# Substitutions in a minibinder against a nuclear transport factor 2 family protein

The target was a nuclear transport factor 2 family protein from Alphaproteobacteria.

Target sequence: MVLERWHNFVKTKDASILDSLISEDAVFYSPVVHTPQRGDKITKTYLKAAAEVLFGNSFKYINEIHKDNHAICEFECKLDNIYINGIDIISWDNNKIITFKVMVRPLKGMLLLKDKMASILVNK

Starting binder sequence: GFDDLSYEEQEAIYEKAEERIQEEVDEAKENGELKDEDDETFYLVALNLYYFGMDPDKLLELLQ

Co-folded model of the target and the binder:
């Protein structure tokens, strides 16, 4: 149910899905930023930027494991012909996401992702 | 360099980065550079990516 709504956001990039999916107390764990990013607004900002950068034609989830209120979703994509492989570790409560953690490999792919995410924000 | 610091000292550097980020957001707000709460959040994310995305040795130098 939560995972289905998350996958629907990934497919459609419809930001209104995030408004009902992300808990007010959500915490986002960036692959770049050391400090956990607390709150629904900052979490949604990271996820919307990630959608613009990652959720193009080459993006796909290749493995998914879930139990109870936790899921690990492995993805692959290419950015500027650079391979990126990562995992989204998602937990939820009361049908809303409360933690979203992203880990990414290889180093070159992670660095490109960082630069792309930062450039989204430079455009206002 | 940063790798020579203890775990606690490394965490203290990251805490200083957090403080610097909040100061920059507050200053931009005071100067009228942020139009609304969405602008503020975008700026906050951008600053986090900047400070935490750089070489830790450079971060240490910047915050001293």
């Amino acid at each position: 149910m939560v995972l289905e709504r998350w996958h629907n956001f990934v497919k459609t990039k419809d930001a209104s899905i995030l408004d009902s999916l992300i808990s007010e107390d959500a915490v986002f764990y960036s692959p770049v930023v050391h400090t956990p990013q607390r709150g629904d607004k900052i979490t949604k900002t990271y996820l919307k930027a990630a959608a613009e950068v990652l959720f193009g034609n080459s993006f796909k989830y290749i493995n998914e494991i879930h139990k109870d209120n936790h899921a690990i979703c492995e993805f692959e994509c290419k950015l500027d012909n650079i391979y990126i492989n990562g995992i989204d570790i998602i937990s939820w409560d009361n049908n809303k996401i409360i933690t979203f953690k992203v880990m990414v490999r290889p180093l070159k792919g992670m660095l490109l992702l960082k630069d792309k995410m930062a450039s989204i924000l430079v455009n206002k | 360099g940063f790798d020579d610091l203890s775990y606690e000292e490394q965490e203290a550097i990251y805490e200083k980065a957090e403080e610097r980020i909040q100061e920059e957001v507050d200053e931009a707000k005071e100067n009228g550079e942020l139009k609304d709460e969405d602008d503020e959040t975008f700026y906050l994310v951008a600053l986090n990516l900047y400070y935490f995305g750089m070489d830790p040795d450079k971060l240490l130098e910047l915050l001293q």

All structures and changes in binding described here were predicted by computation, and none was measured.

## The target's H34 loop and the binder's two helices

The substitution Y14Q replaced a tyrosine in binder helix 1 that rested against target H34. The variant was predicted to bind worse than the starting design and was dropped. It could not be placed reliably on the target, so its contacts were unknown. A flexible, polar glutamine was probably a poor replacement for a broad ring lying against the histidine.

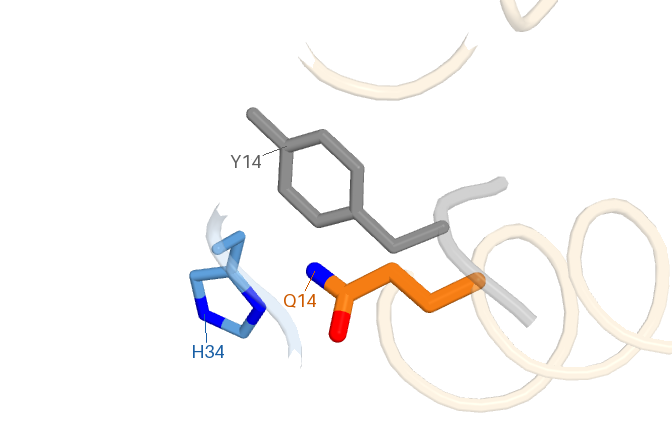
Binder substitution Y14Q beside target H34, with the old side chain in gray, the new one in orange and the target residue in blue. In every panel, a dashed line is a polar contact in that particular model; some don't hold up in repeat predictions, and the text doesn't count them.

In binder helix 2, N48Y replaced an asparagine that touched target V33 and formed a hydrogen bond with target Q37. Predicted binding worsened, and the starting design remained the running best. The modelled complex was uncertain, but a bulky tyrosine may have been unable to reproduce the fit of the small amide.

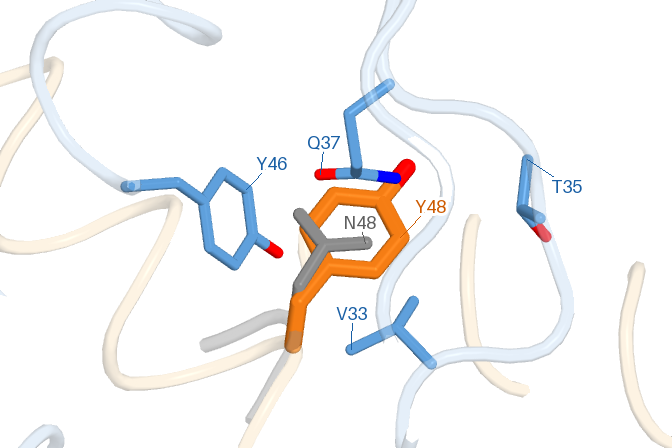
Binder substitution N48Y with target V33, T35, Q37 and Y46.

E18D shortened a helix 1 glutamate that lay against target T35 and was hydrogen-bonded to it. Introduced into this binder, it was an improvement for predicted binding and was carried forward as the running best. The aspartate kept both interactions, so the contacts did not explain the gain. A shorter side chain may have given up less freedom of movement in making the same bond.

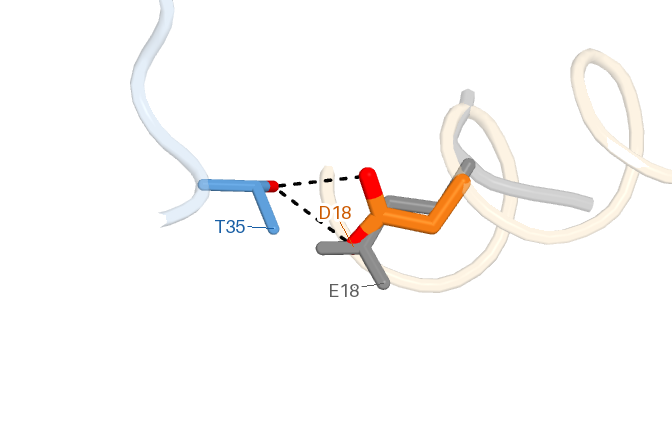
Binder substitution E18D next to target T35.

A46F enlarged a helix 2 alanine that only grazed target L121. It left computed binding about unchanged and was not retained. The phenylalanine reached target A118 and V122, a chemically suitable nonpolar patch, yet the added contact brought no evident benefit in this background.

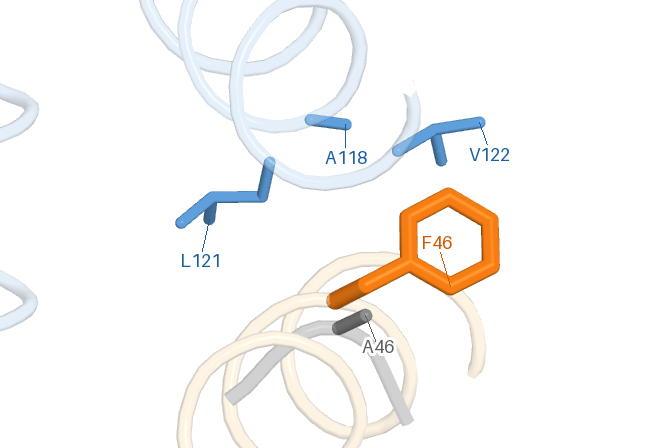
Binder substitution A46F with target A118, L121 and V122.

E11S was combined with N48Y in the next variant. Binder E11 had formed a hydrogen bond with target H34, while binder N48 had engaged target V33 and Q37. The variant was predicted to bind far worse than the running best and was discarded. No dependable arrangement of the complex emerged. Disturbing hydrogen bonds at separate points on the same loop may have been costly, although the effect of E11S was not isolated.

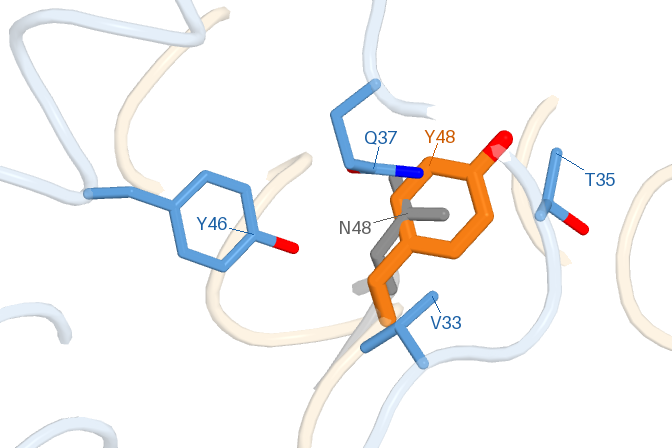
Binder substitution N48Y, from the variant also carrying E11S, with target V33, T35, Q37 and Y46.

Y14R put an arginine in place of the binder tyrosine that lay against target H34. Predicted binding worsened sharply, and the binder's position became uncertain. Together with Y14Q, this suggested that the histidine was better served by an aromatic face than by a flexible polar or charged chain.

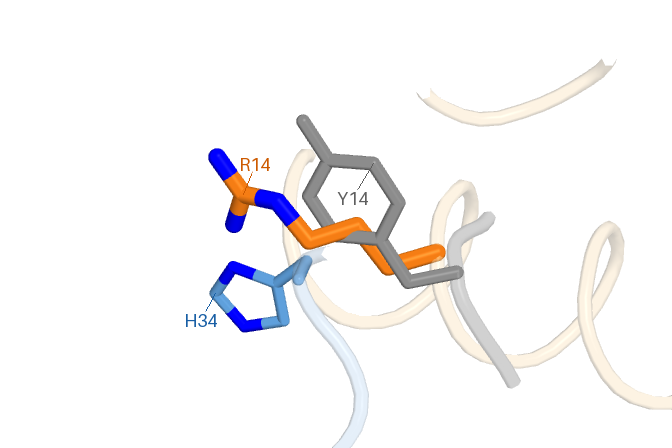
Binder substitution Y14R beside target H34.

N48M exchanged the binder asparagine that contacted target V33 and Q37 for a nonpolar methionine. It was a large setback for modelled binding. The methionine still touched V33 but made no hydrogen bond to Q37, and binder D18 lost its packing against target T35. New contacts formed between binder E11 and target H34, binder L49 and target K114, and binder F52 and target V32. These apparently did not compensate, which pointed to a preference for a compact polar residue at position 48.

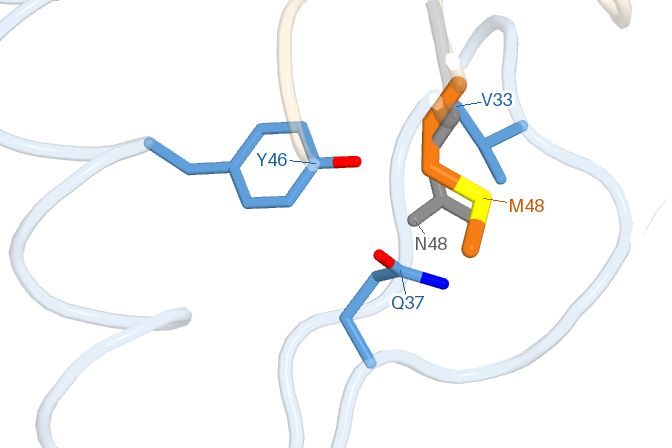
Binder substitution N48M with target V33, Q37 and Y46.

## The target's helices and the adjoining loop

T41I altered a helix 2 threonine that sat against target K41, I42 and T45. It weakened predicted binding, leaving the E18D design as the running best. Isoleucine touched the same residues, so the contacts offered no explanation. One possibility was that this site, next to a lysine and a threonine, favored a side chain with a polar group.

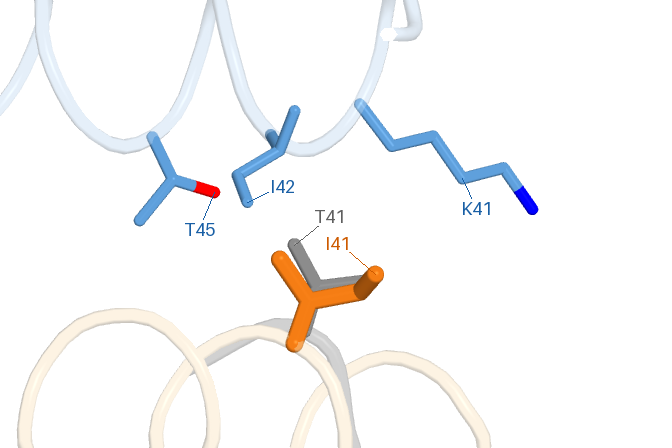
Binder substitution T41I with target K41, I42 and T45.

V45Q replaced a helix 2 valine nestled among target I42, T45, Y46 and L121. The variant was dropped, as it was expected to bind far worse. Its placement was too uncertain for contacts to be assigned. The valine had bridged two helical stretches of the target, and a longer, polar glutamine probably fitted poorly in the largely nonpolar space between them.

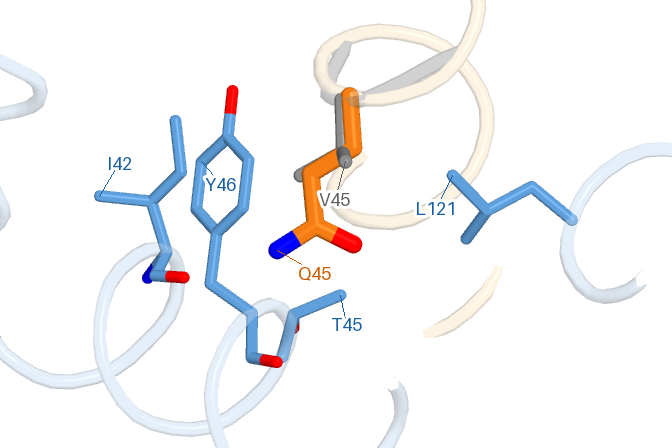
Binder substitution V45Q, laid onto the earlier design's pose, with target I42, T45, Y46 and L121.

L49K and F52V were introduced together further along helix 2. Binder L49 had contacted target V32 and M117, and binder F52 had covered target V33 and H34. Computed binding with the pair fell steeply, and no trustworthy complex was obtained. Either a charge in a hydrophobic site or the loss of the ring against the loop could have been responsible, and this variant did not separate them.

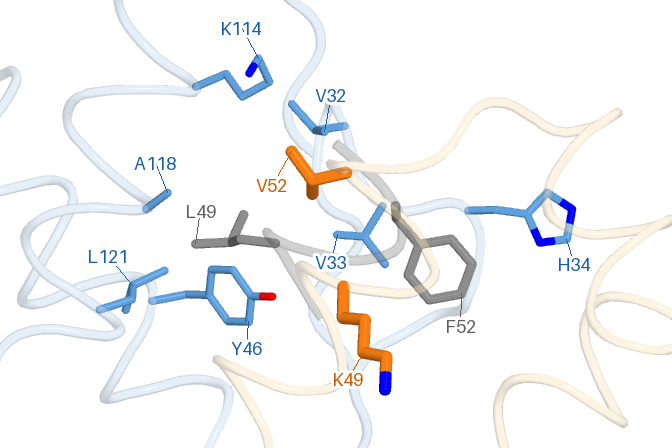
Binder substitutions L49K and F52V with target V32, V33, H34, Y46, K114, A118 and L121.

F42R replaced a helix 2 phenylalanine that leaned on target T45, L121 and K124. In this binder it was an improvement for predicted binding, and it joined E18D in the running best. The arginine still lay against L121 and formed hydrogen bonds to the backbone of target I120 and L121, while binder L49 gained contact with target K114. Backbone carbonyls near the end of a helix often lack partners, so arginine plausibly satisfied them with its charged tip while its stem preserved some nonpolar contact.

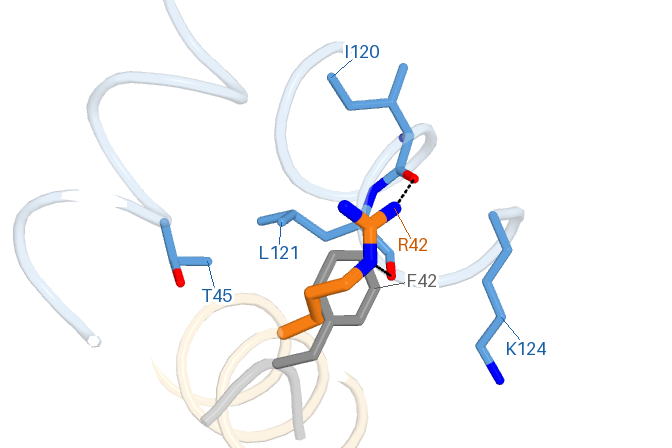
Binder substitution F42R with target T45, I120, L121 and K124.

Y14L and N48Y were then paired on the side facing the loop. In the running best, binder Y14 touched target H34 and binder N48 touched target V33. The pair weakened modelled binding and was not kept. The leucine still met H34, and the new tyrosine lay against target V33 and Q37, so simple loss of contact was not the explanation. The result agreed with the earlier losses at both positions but could not be assigned to either substitution.

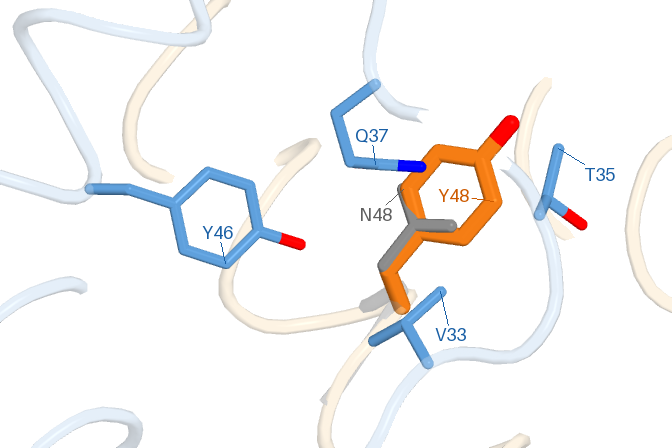
Binder substitution N48Y, from the variant also carrying Y14L, with target V33, T35, Q37 and Y46.

L49V shortened the binder leucine that now reached target V32, K114, M117 and A118. The variant was predicted to bind worse and was set aside. Valine retained only the contact with A118, although binder T41 picked up one with target K41. The length of leucine seemed necessary to span the gap between the target's loop and helix.

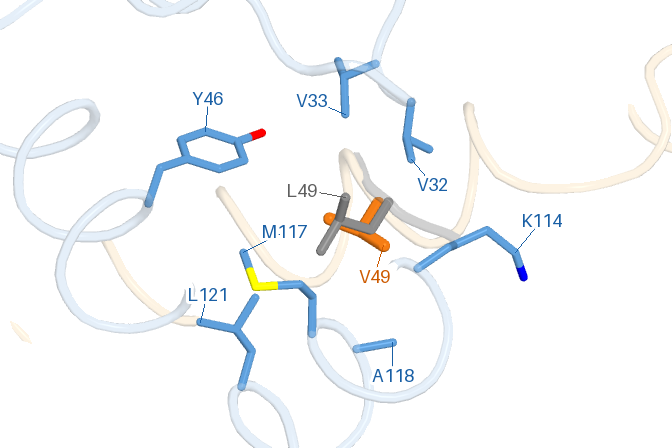
Binder substitution L49V with surrounding target residues, including V32, K114, M117 and A118.

D18S and V45Y changed the binder aspartate bonded to target T35 and the binder valine enclosed by target I42, T45, Y46 and L121. Predicted binding worsened greatly, and the binder had no well-defined position. Tyrosine was probably too large for the valine's site, in keeping with the poor result for glutamine there, but serine at position 18 may also have contributed.

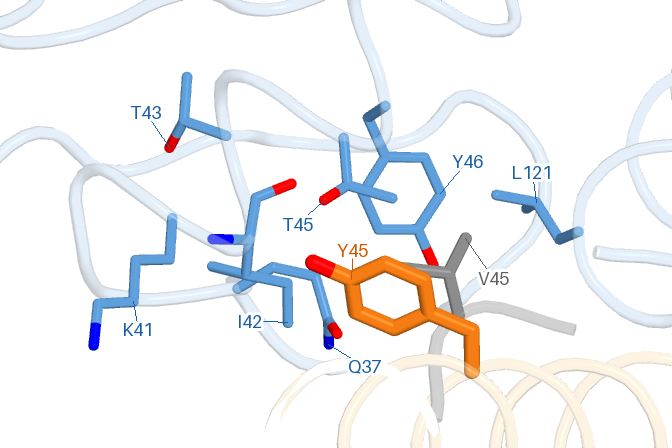
Binder substitution V45Y, from the variant also carrying D18S, with target residues including I42, T45, Y46 and L121.

## The surfaces around target T45 and V122

T41E placed a negative charge where the binder threonine touched target I42 and T45. It was a neutral change for computed binding and was not carried forward. The glutamate lay against target K41 and T45 and no longer met I42, while binder D38 formed a salt bridge with target K124. These changes may have offset one another, and the tolerance of glutamate fitted a preference for polarity at position 41.

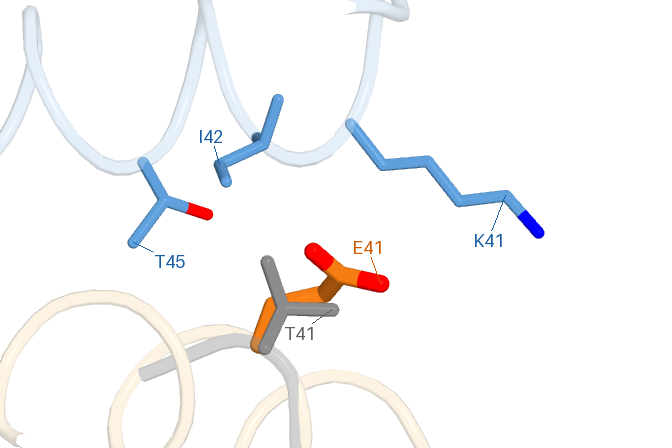
Binder substitution T41E with target K41, I42 and T45.

T41N was combined with A46F. Binder T41 had contacted target I42 and T45, whereas binder A46 had only brushed target A118, L121 and V122. The pair strengthened predicted binding and became part of the running best. The asparagine touched only T45, and the phenylalanine settled against A118 and V122. Binder R42 gained a hydrogen bond to the backbone of target N123, and binder L49 lost contact with target K114. A46F had been neutral before F42R was present, and T41N was never tested alone, so the gain could have come from either substitution or from their combination.

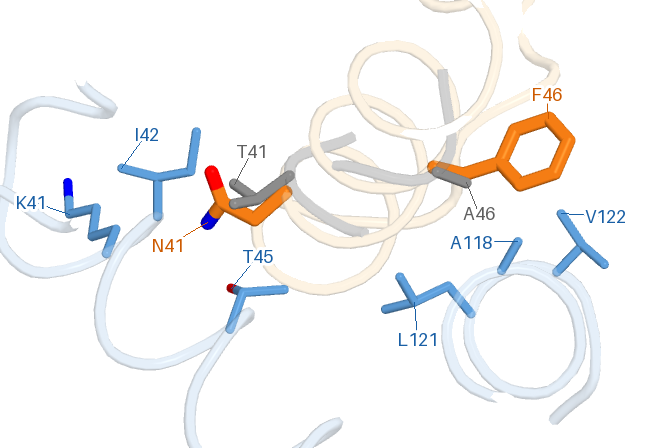
Binder substitutions T41N and A46F with target K41, I42, T45, A118, L121 and V122.

## The interface as a whole

The best design overall carried E18D, T41N, F42R and A46F. It was predicted to bind far better than the starting design, and its interface was modelled with confidence.

Best binder sequence: GFDDLSYEEQEAIYEKADERIQEEVDEAKENGELKDEDDENRYLVFLNLYYFGMDPDKLLELLQ

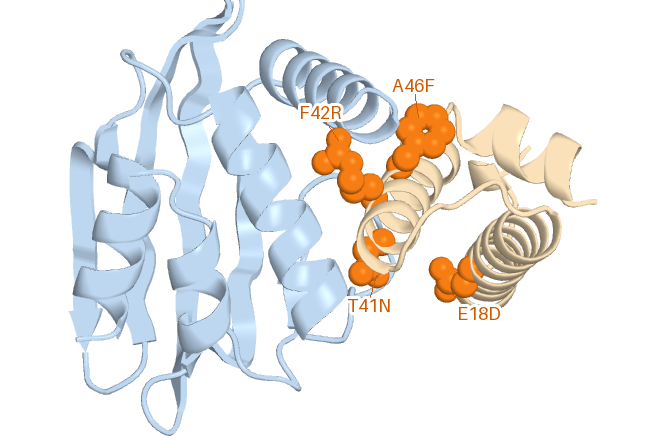
The whole final complex, with the target in pale blue, the binder in pale orange and the side chains that differ from the start as orange spheres.

The predictions favored a closely fitted hydrophobic center on binder helix 2. This meant a compact valine at position 45 among target I42, T45, Y46 and L121, and a leucine at 49 long enough to reach target V32 and M117. At the target's loop they favored an aromatic residue at binder position 14, a short acid at 18 and a small amide at 48. Binder E11 and F52 also engaged this loop, but were changed only alongside other residues.

Around that center, the predictions favored arginine at binder position 42 for bonding to the target's backbone, and asparagine at 41 together with phenylalanine at 46. In the best design, binder E37, D38 and D39 formed salt bridges with target K41, K48 and K124, respectively, and binder L44 touched target I42, although none of these positions was varied.

The predictions argued against removing the ring at binder position 14, using bulky or nonpolar residues at 48, placing isoleucine at 41, making 45 larger or polar, and shortening 49. Additional contacts alone were a poor guide to predicted binding, which appeared to depend more on matching the size and polarity of each side chain to its site.